Biochemist: The target is protein MGF 100-1R of African swine fever virus: MVRLFHNPIKCLFYRGSRKTREKKLRKSLKKLNFYHPPGDCCQIYRLLENVPGGTYFITENMTNELIMIVKDSVDKKIKSVKLNFYGSYIKIHQHYYINIYMYLMRYTQIYKYPLICFNKYSYCNS

The starting nanobody, numbered sequentially, is: QVQLVETGGGSVQAGDSLTLSCAASERNLNIEFVGWYRQVPGKEREPVAALEWKGGIANYADSVEGRFTISRDNAKNTMYLRMSSLKPEDTAVYYCAALILRPGGILNSYWGQGTQVTVSS

Here is the predicted structure of the unmutated complex.
Amino acid sequence: MVRLFHNPIKCLFYRGSRKTREKKLRKSLKKLNFYHPPGDCCQIYRLLENVPGGTYFITENMTNELIMIVKDSVDKKIKSVKLNFYGSYIKIHQHYYINIYMYLMRYTQIYKYPLICFNKYSYCNS
Amino acid sequence: QVQLVETGGGSVQAGDSLTLSCAASERNLNIEFVGWYRQVPGKEREPVAALEWKGGIANYADSVEGRFTISRDNAKNTMYLRMSSLKPEDTAVYYCAALILRPGGILNSYWGQGTQVTVSS
Repeated sequence: MVRLFHNPIKCLFYRGSRKTREKKLRKSLKKLNFYHPPGDCCQIYRLLENVPGGTYFITENMTNELIMIVKDSVDKKIKSVKLNFYGSYIKIHQHYYINIYMYLMRYTQIYKYPLICFNKYSYCNS
Repeated sequence: QVQLVETGGGSVQAGDSLTLSCAASERNLNIEFVGWYRQVPGKEREPVAALEWKGGIANYADSVEGRFTISRDNAKNTMYLRMSSLKPEDTAVYYCAALILRPGGILNSYWGQGTQVTVSS
């Protein structure tokens, strides 16, 4: 695995097709405390004006693609990244992640600001 | 500040086993995620094993699946990487990392200083 984030492992999914594993990964992401379905997003977008920078959540766009929304800590603008899938990996731009938390690890490392989990019921961990 | 400290690194022969430990410096941390990464000089850190702390859900890189096991001790805020059937290709500096949720919903990443694992043929 010379370029870990650019060379997906072709044989790791001997227990099912790539499409089946991607479906399972999508389901697991929708169970996260910071996943909010699209029906909630209209209300959530209005609330984003009042949240601190670094606030993040996952939702689906109009074409049912999973996206992560982040309020940028510096310019306070709402940014989004598309969560693409290759088997059990999440692909974001040119990098592959074993799960969403590894992307969050990289994000906090790059931008040097904490992330704040958006949970309209208060605390992400409750 | 929270610090993660790796222990258990060392030099071993191919086929041997080794267990790494990662302990957090503070008590009563709300850990969301822990992971092990490794780095060979001149290359980027690569993920090896990942654990969603509360659910106990583990994931592994293909190169180590079946040989490495990640586990935790919730009471001690300590995680472990049990490495068996070690190969020379597993030679690297191993880092533990965690995402810890602080009051106010604040999520930060924390990294250890690394521990060397050397596997000789």

Structural biologist: All structures here are predicted, and every binding outcome is computed from them, not measured.

Biochemist: What does the first step, Glu32Val with Leu99Tyr, do?

Structural biologist: It is expected to reduce affinity sharply. The binder's Glu32 in CDR1 grazes target Tyr101, while its Leu99 in CDR3 rests against target Tyr101, Leu104 and Met105. The variant cannot be placed reliably, and neither edit can be blamed individually.

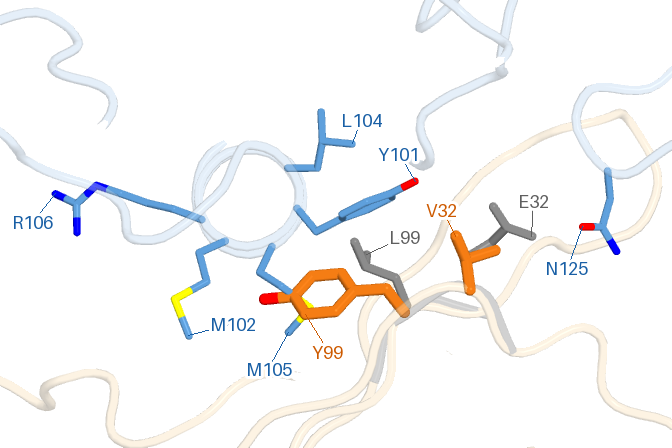
Glu32Val and Leu99Tyr overlaid on the earlier pose near target Tyr101, Leu104 and Met105, with old side chains gray, new ones orange and target residues blue. Here and below, any dashes link polar atoms that lie close in one sampled model; some don't hold up in repeat predictions, and the text doesn't count them.

Biochemist: And Arg102Glu, in CDR3?

Structural biologist: That is predicted to be harmful. Binder Arg102 has no consistent partner, so the contacts don't explain why reversing its charge leaves the pose uncertain.

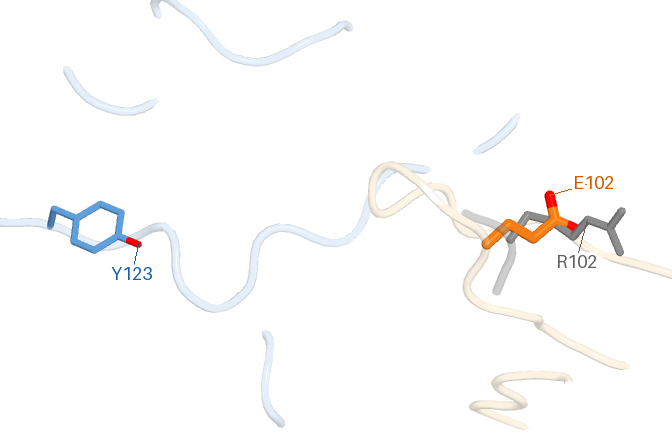
Arg102Glu with target Tyr123.

Biochemist: What about Gly104Tyr, in the same loop?

Structural biologist: Affinity is expected to fall. Binder Gly104 only brushes target Ile116, and with tyrosine no dependable pose emerges. The loop may need glycine's flexibility.

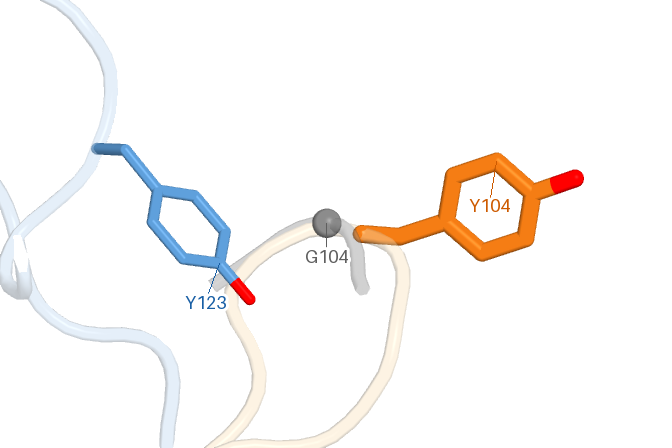
Gly104Tyr overlaid on the earlier pose, with target Tyr123.

Biochemist: How does Glu52Gln in CDR2 fare?

Structural biologist: It is expected to enhance affinity greatly and becomes the baseline. Glutamine lies against target Tyr101 as glutamate does. Binder Phe33 and Ala50 now reach target Asn99, and binder Asn59 hydrogen-bonds to it, although binder Leu99 loses target Leu104. A neutral amide is probably easier to bury here than a charge.

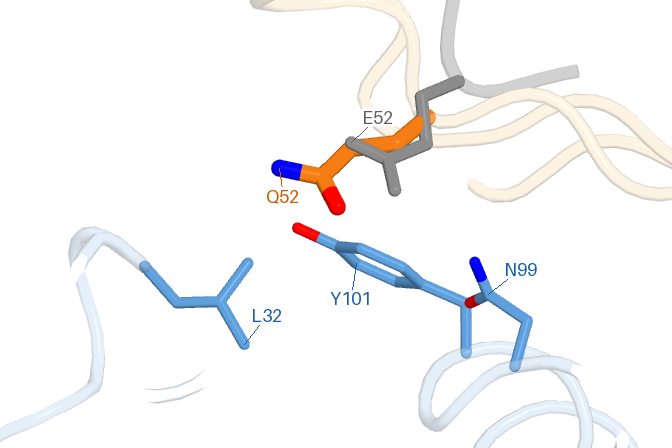
Glu52Gln with target Leu32, Asn99 and Tyr101.

Biochemist: Next, Gly105Ile with Leu107Val in CDR3?

Structural biologist: The pair is predicted to be harmful. Binder positions 105 and 107 keep their backbone hydrogen bonds to target Cys117 and Leu115. Valine still touches target Tyr56 and Leu115, and isoleucine adds target Ile116, so the contacts offer no clear cause.

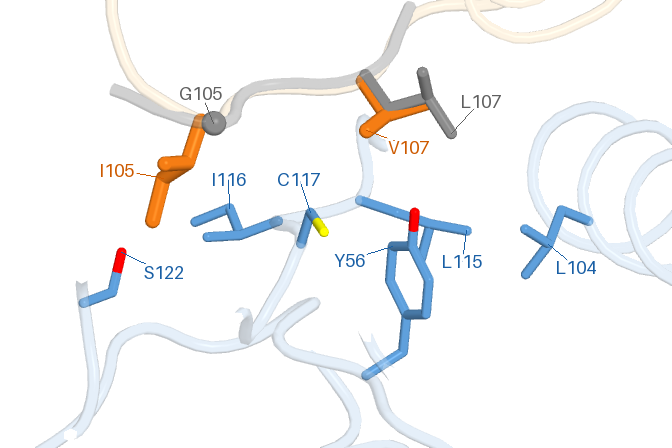
Gly105Ile and Leu107Val with target Tyr56, Leu115, Ile116 and Cys117.

Biochemist: What does Arg102Glu do on this baseline?

Structural biologist: Again, it is expected to reduce affinity. Neither side chain engages the target consistently, and binder Leu99 even regains target Leu104. Longer-range electrostatics might be responsible.

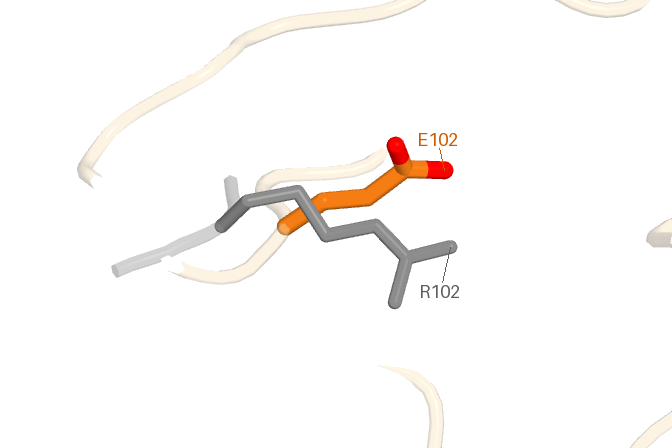
Arg102Glu, with no target residue close enough to draw.

Biochemist: And Gln52Trp together with Ala97Phe?

Structural biologist: They are predicted to be very harmful. Binder Gln52 sits against target Tyr101, and Ala97, at the base of CDR3, skims target Met105. The variant has no trustworthy pose, perhaps because one or both rings cause crowding.

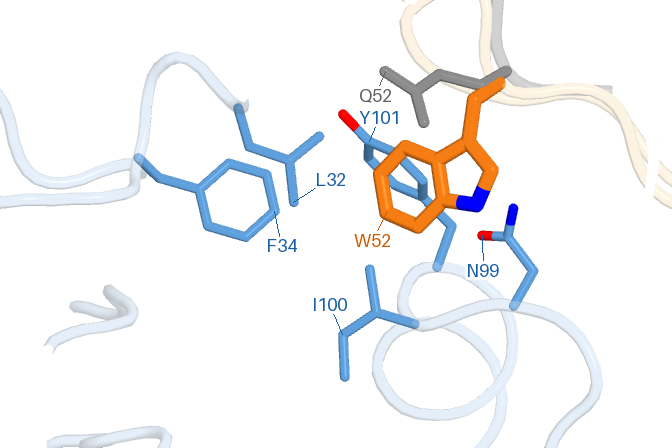
Gln52Trp overlaid on the earlier pose near target Asn99 and Tyr101.

Biochemist: What happens with Leu107Tyr?

Structural biologist: A large loss of affinity is expected. Binder Leu107 nestles against target Tyr56 and Leu115 while pairing with the latter's backbone. With tyrosine the placement becomes uncertain, suggesting that a long, rigid ring fits poorly.

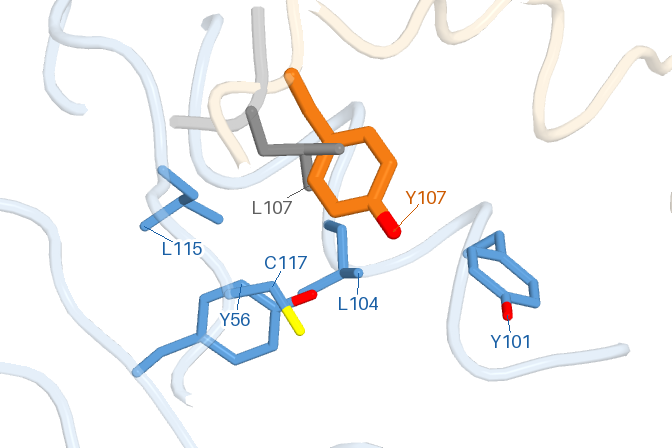
Leu107Tyr with target Tyr56, Leu104 and Leu115.

Biochemist: And Leu99Phe?

Structural biologist: This is predicted to be very harmful. Binder Leu99 meets Tyr101 and Met105 on the target's helix, whereas phenylalanine yields no reliable complex. Both are hydrophobic, so shape probably matters, consistent with the earlier tyrosine variant.

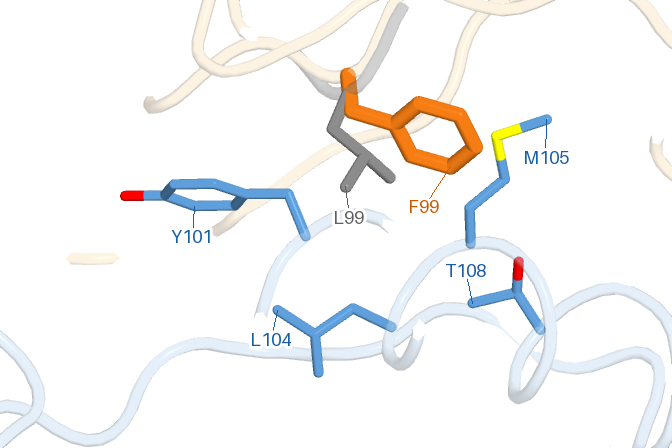
Leu99Phe with target Tyr101, Leu104 and Met105.

Biochemist: How about Gly105Asn?

Structural biologist: It is expected to enhance affinity, and the baseline adopts it. Asparagine keeps the backbone hydrogen bond to target Cys117 and also nestles against that residue, while binder Ile106 gains target Ile116. A small polar side chain seems to suit this strand edge.

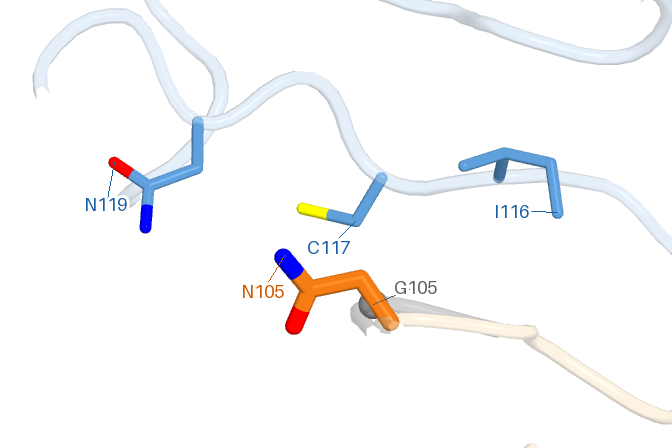
Gly105Asn with target Ile116, Cys117 and Asn119.

Biochemist: What comes of Leu99Tyr with Tyr110Arg?

Structural biologist: Predicted affinity drops steeply. In CDR3, Leu99 contacts target Tyr101 and Met105, and Tyr110 grazes that methionine; the variant's pose is unresolved. A ring at 99 is the likely problem, given phenylalanine's result, but arginine may contribute.

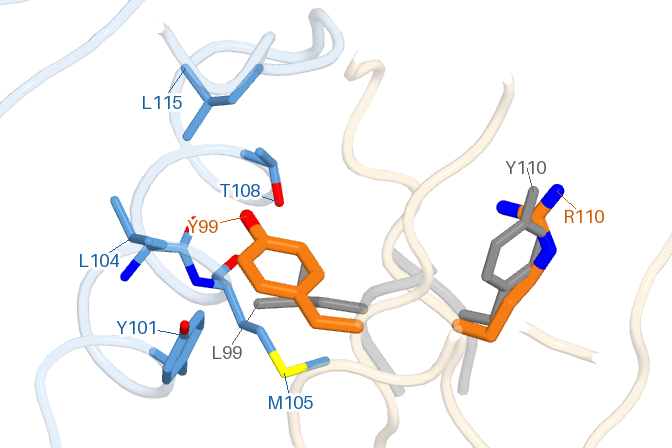
Leu99Tyr and Tyr110Arg with target Tyr101, Met105 and Thr108.

Biochemist: And Phe33Tyr in CDR1 with Asn59Gly in CDR2?

Structural biologist: Together they are predicted to be harmless, with no clear gain, so the baseline stays. Tyrosine keeps target Tyr101, Met102 and Met105 but loses Asn99. Glycine gives up the hydrogen bond to target Asn99 and most contact with Ile98. The binder shifts, bringing its Pro47 onto target Phe5 and its Leu99 onto target Leu104, which may compensate.

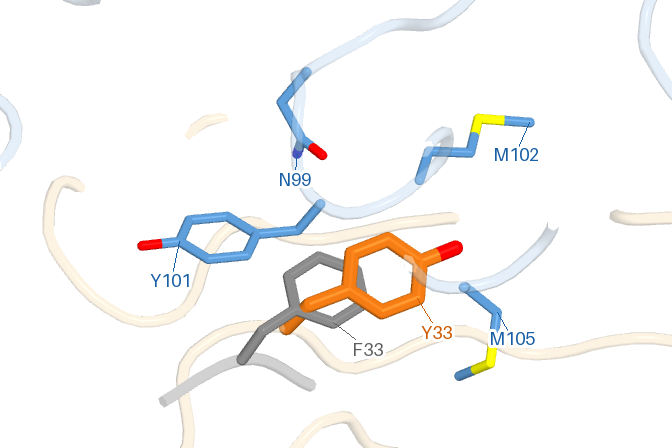
Phe33Tyr with target Asn99, Tyr101, Met102 and Met105.

Biochemist: What does Ala50Pro do in CDR2?

Structural biologist: It is expected to reduce affinity. Binder Ala50 touches target Ile98, Asn99 and Met102; proline loses Asn99. Binder Asn59's hydrogen bond to that residue also goes, as does binder Asp62's contact with target Tyr89. Proline may distort the binder's strand.

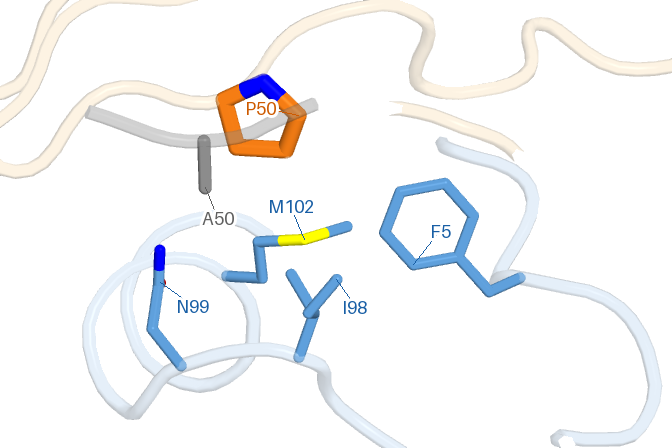
Ala50Pro with target Ile98, Asn99 and Met102.

Biochemist: And Ala50Arg?

Structural biologist: The prediction is that it is very harmful. No convincing pose remains, probably because alanine's snug site beside target Ile98 and Met102 cannot take a long, charged side chain.

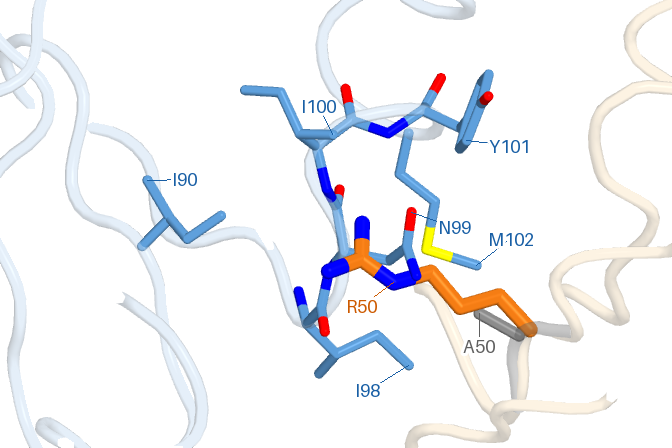
Ala50Arg overlaid on the earlier pose near target Ile98, Asn99 and Met102.

Biochemist: What about Gly104Asp?

Structural biologist: Lower affinity is expected. Like glycine, aspartate only brushes target Ile116, and binder Ile106 loses its contact there. Taken with the tyrosine result, this suggests the loop's shape favors glycine.

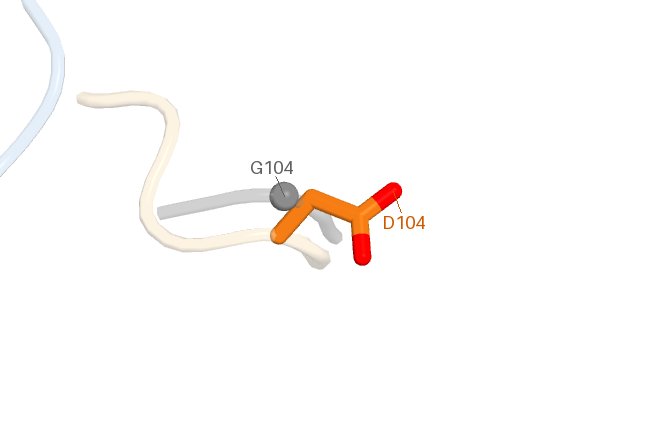
Gly104Asp, with no target residue near enough to show.

Biochemist: How does Phe33Met fare?

Structural biologist: It is predicted to be harmful. Methionine keeps target Tyr101 and Met105 but loses Asn99 and Met102. Binder Glu32's hydrogen bond to target Tyr101 and binder Ala50's contact with target Asn99 also vanish. It seems to surrender the ring's coverage with little in return.

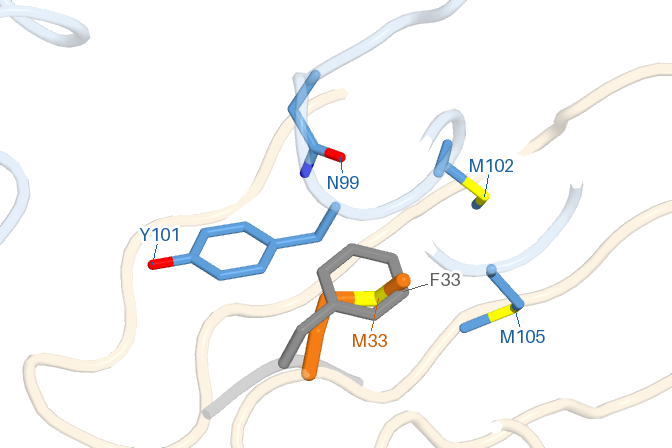
Phe33Met with target Asn99, Tyr101, Met102 and Met105.

Biochemist: And Phe33Asn with Asn108Leu?

Structural biologist: This pair is expected to enhance affinity and joins the baseline. Binder Asn33 gives up target Met102 but keeps Tyr101 and Met105 and hydrogen-bonds to Asn99. In CDR3, Leu108 settles against target Pro114, which asparagine only grazes. In the framework, Tyr37 gains a hydrogen bond to target Met102's backbone, and Glu44 one to target His95, though binder Glu32's bond to target Tyr101 goes. Either edit, or both, could explain the gain.

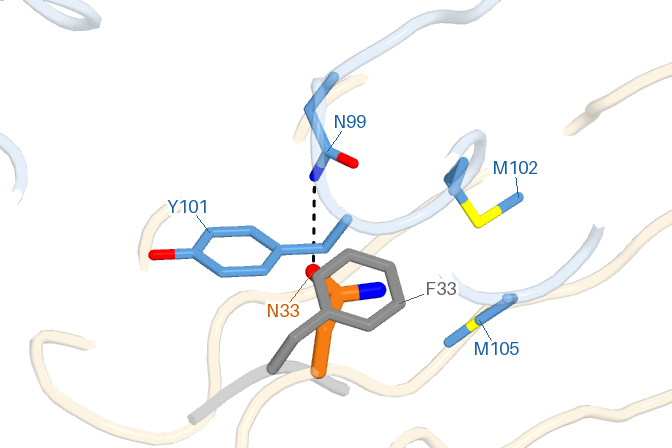
Phe33Asn with target Asn99, Tyr101, Met102 and Met105.

Biochemist: What about Trp53Thr with Ala97Val?

Structural biologist: They are predicted to be harmless, with affinity about unchanged, and are not kept. Position 53 in CDR2 has no lasting target contact either way. Binder Val97 reaches target Met105 as binder Asn33 loses it, possibly an even trade.

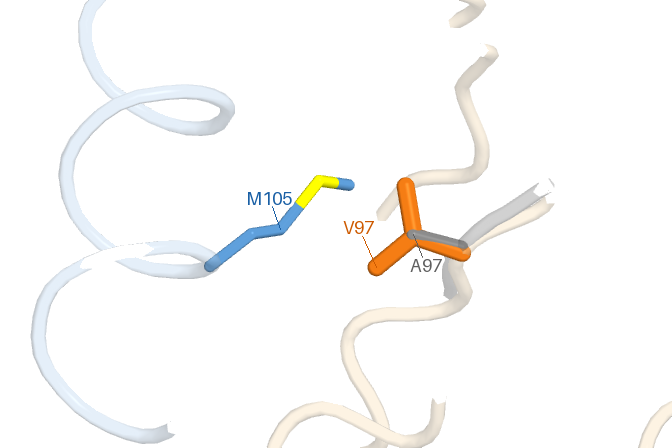
Ala97Val with target Met105.

Biochemist: Which design comes out best?

Structural biologist: The one carrying Phe33Asn, Glu52Gln, Gly105Asn and Asn108Leu. Its interface is modelled confidently, and its expected affinity is far above the start's: QVQLVETGGGSVQAGDSLTLSCAASERNLNIENVGWYRQVPGKEREPVAALQWKGGIANYADSVEGRFTISRDNAKNTMYLRMSSLKPEDTAVYYCAALILRPGNILLSYWGQGTQVTVSS

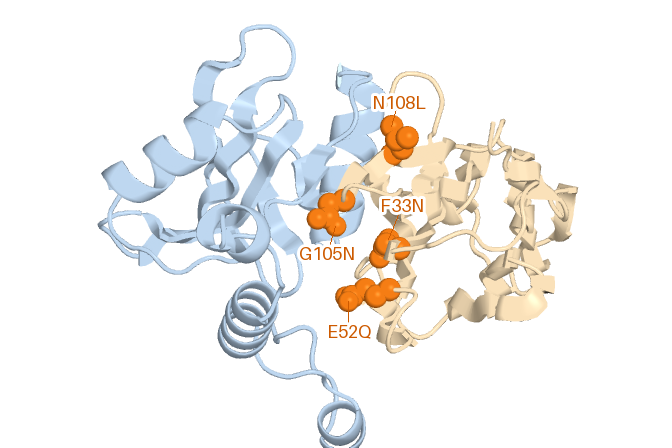
The final complex, target pale blue and binder pale orange, with side chains that differ from the start as orange spheres.

Biochemist: So what does this target want from a binder?

Structural biologist: The predictions favor covering the target's helix around Tyr101, Met102 and Met105 with binder Leu99, Tyr37 and Trp111, a small Ala50 and a neutral Gln52. Binder Asn33 and Asn59 supply amides that hydrogen-bond to target Asn99, and binder Asp62 and Glu65 form salt bridges with target Arg15.

They also favor pairing CDR3's backbone with target Leu115 and Cys117, using leucine at binder position 107 and asparagine at 105, with binder Ile106 and Leu108 against target Pro114. Support for Asn33 and Leu108 comes only as a pair.

In the binder, they argue against aromatic rings at 99 or 107, proline or arginine at 50, methionine at 33, glutamate at 52 or 102, and tyrosine or aspartate in place of Gly104.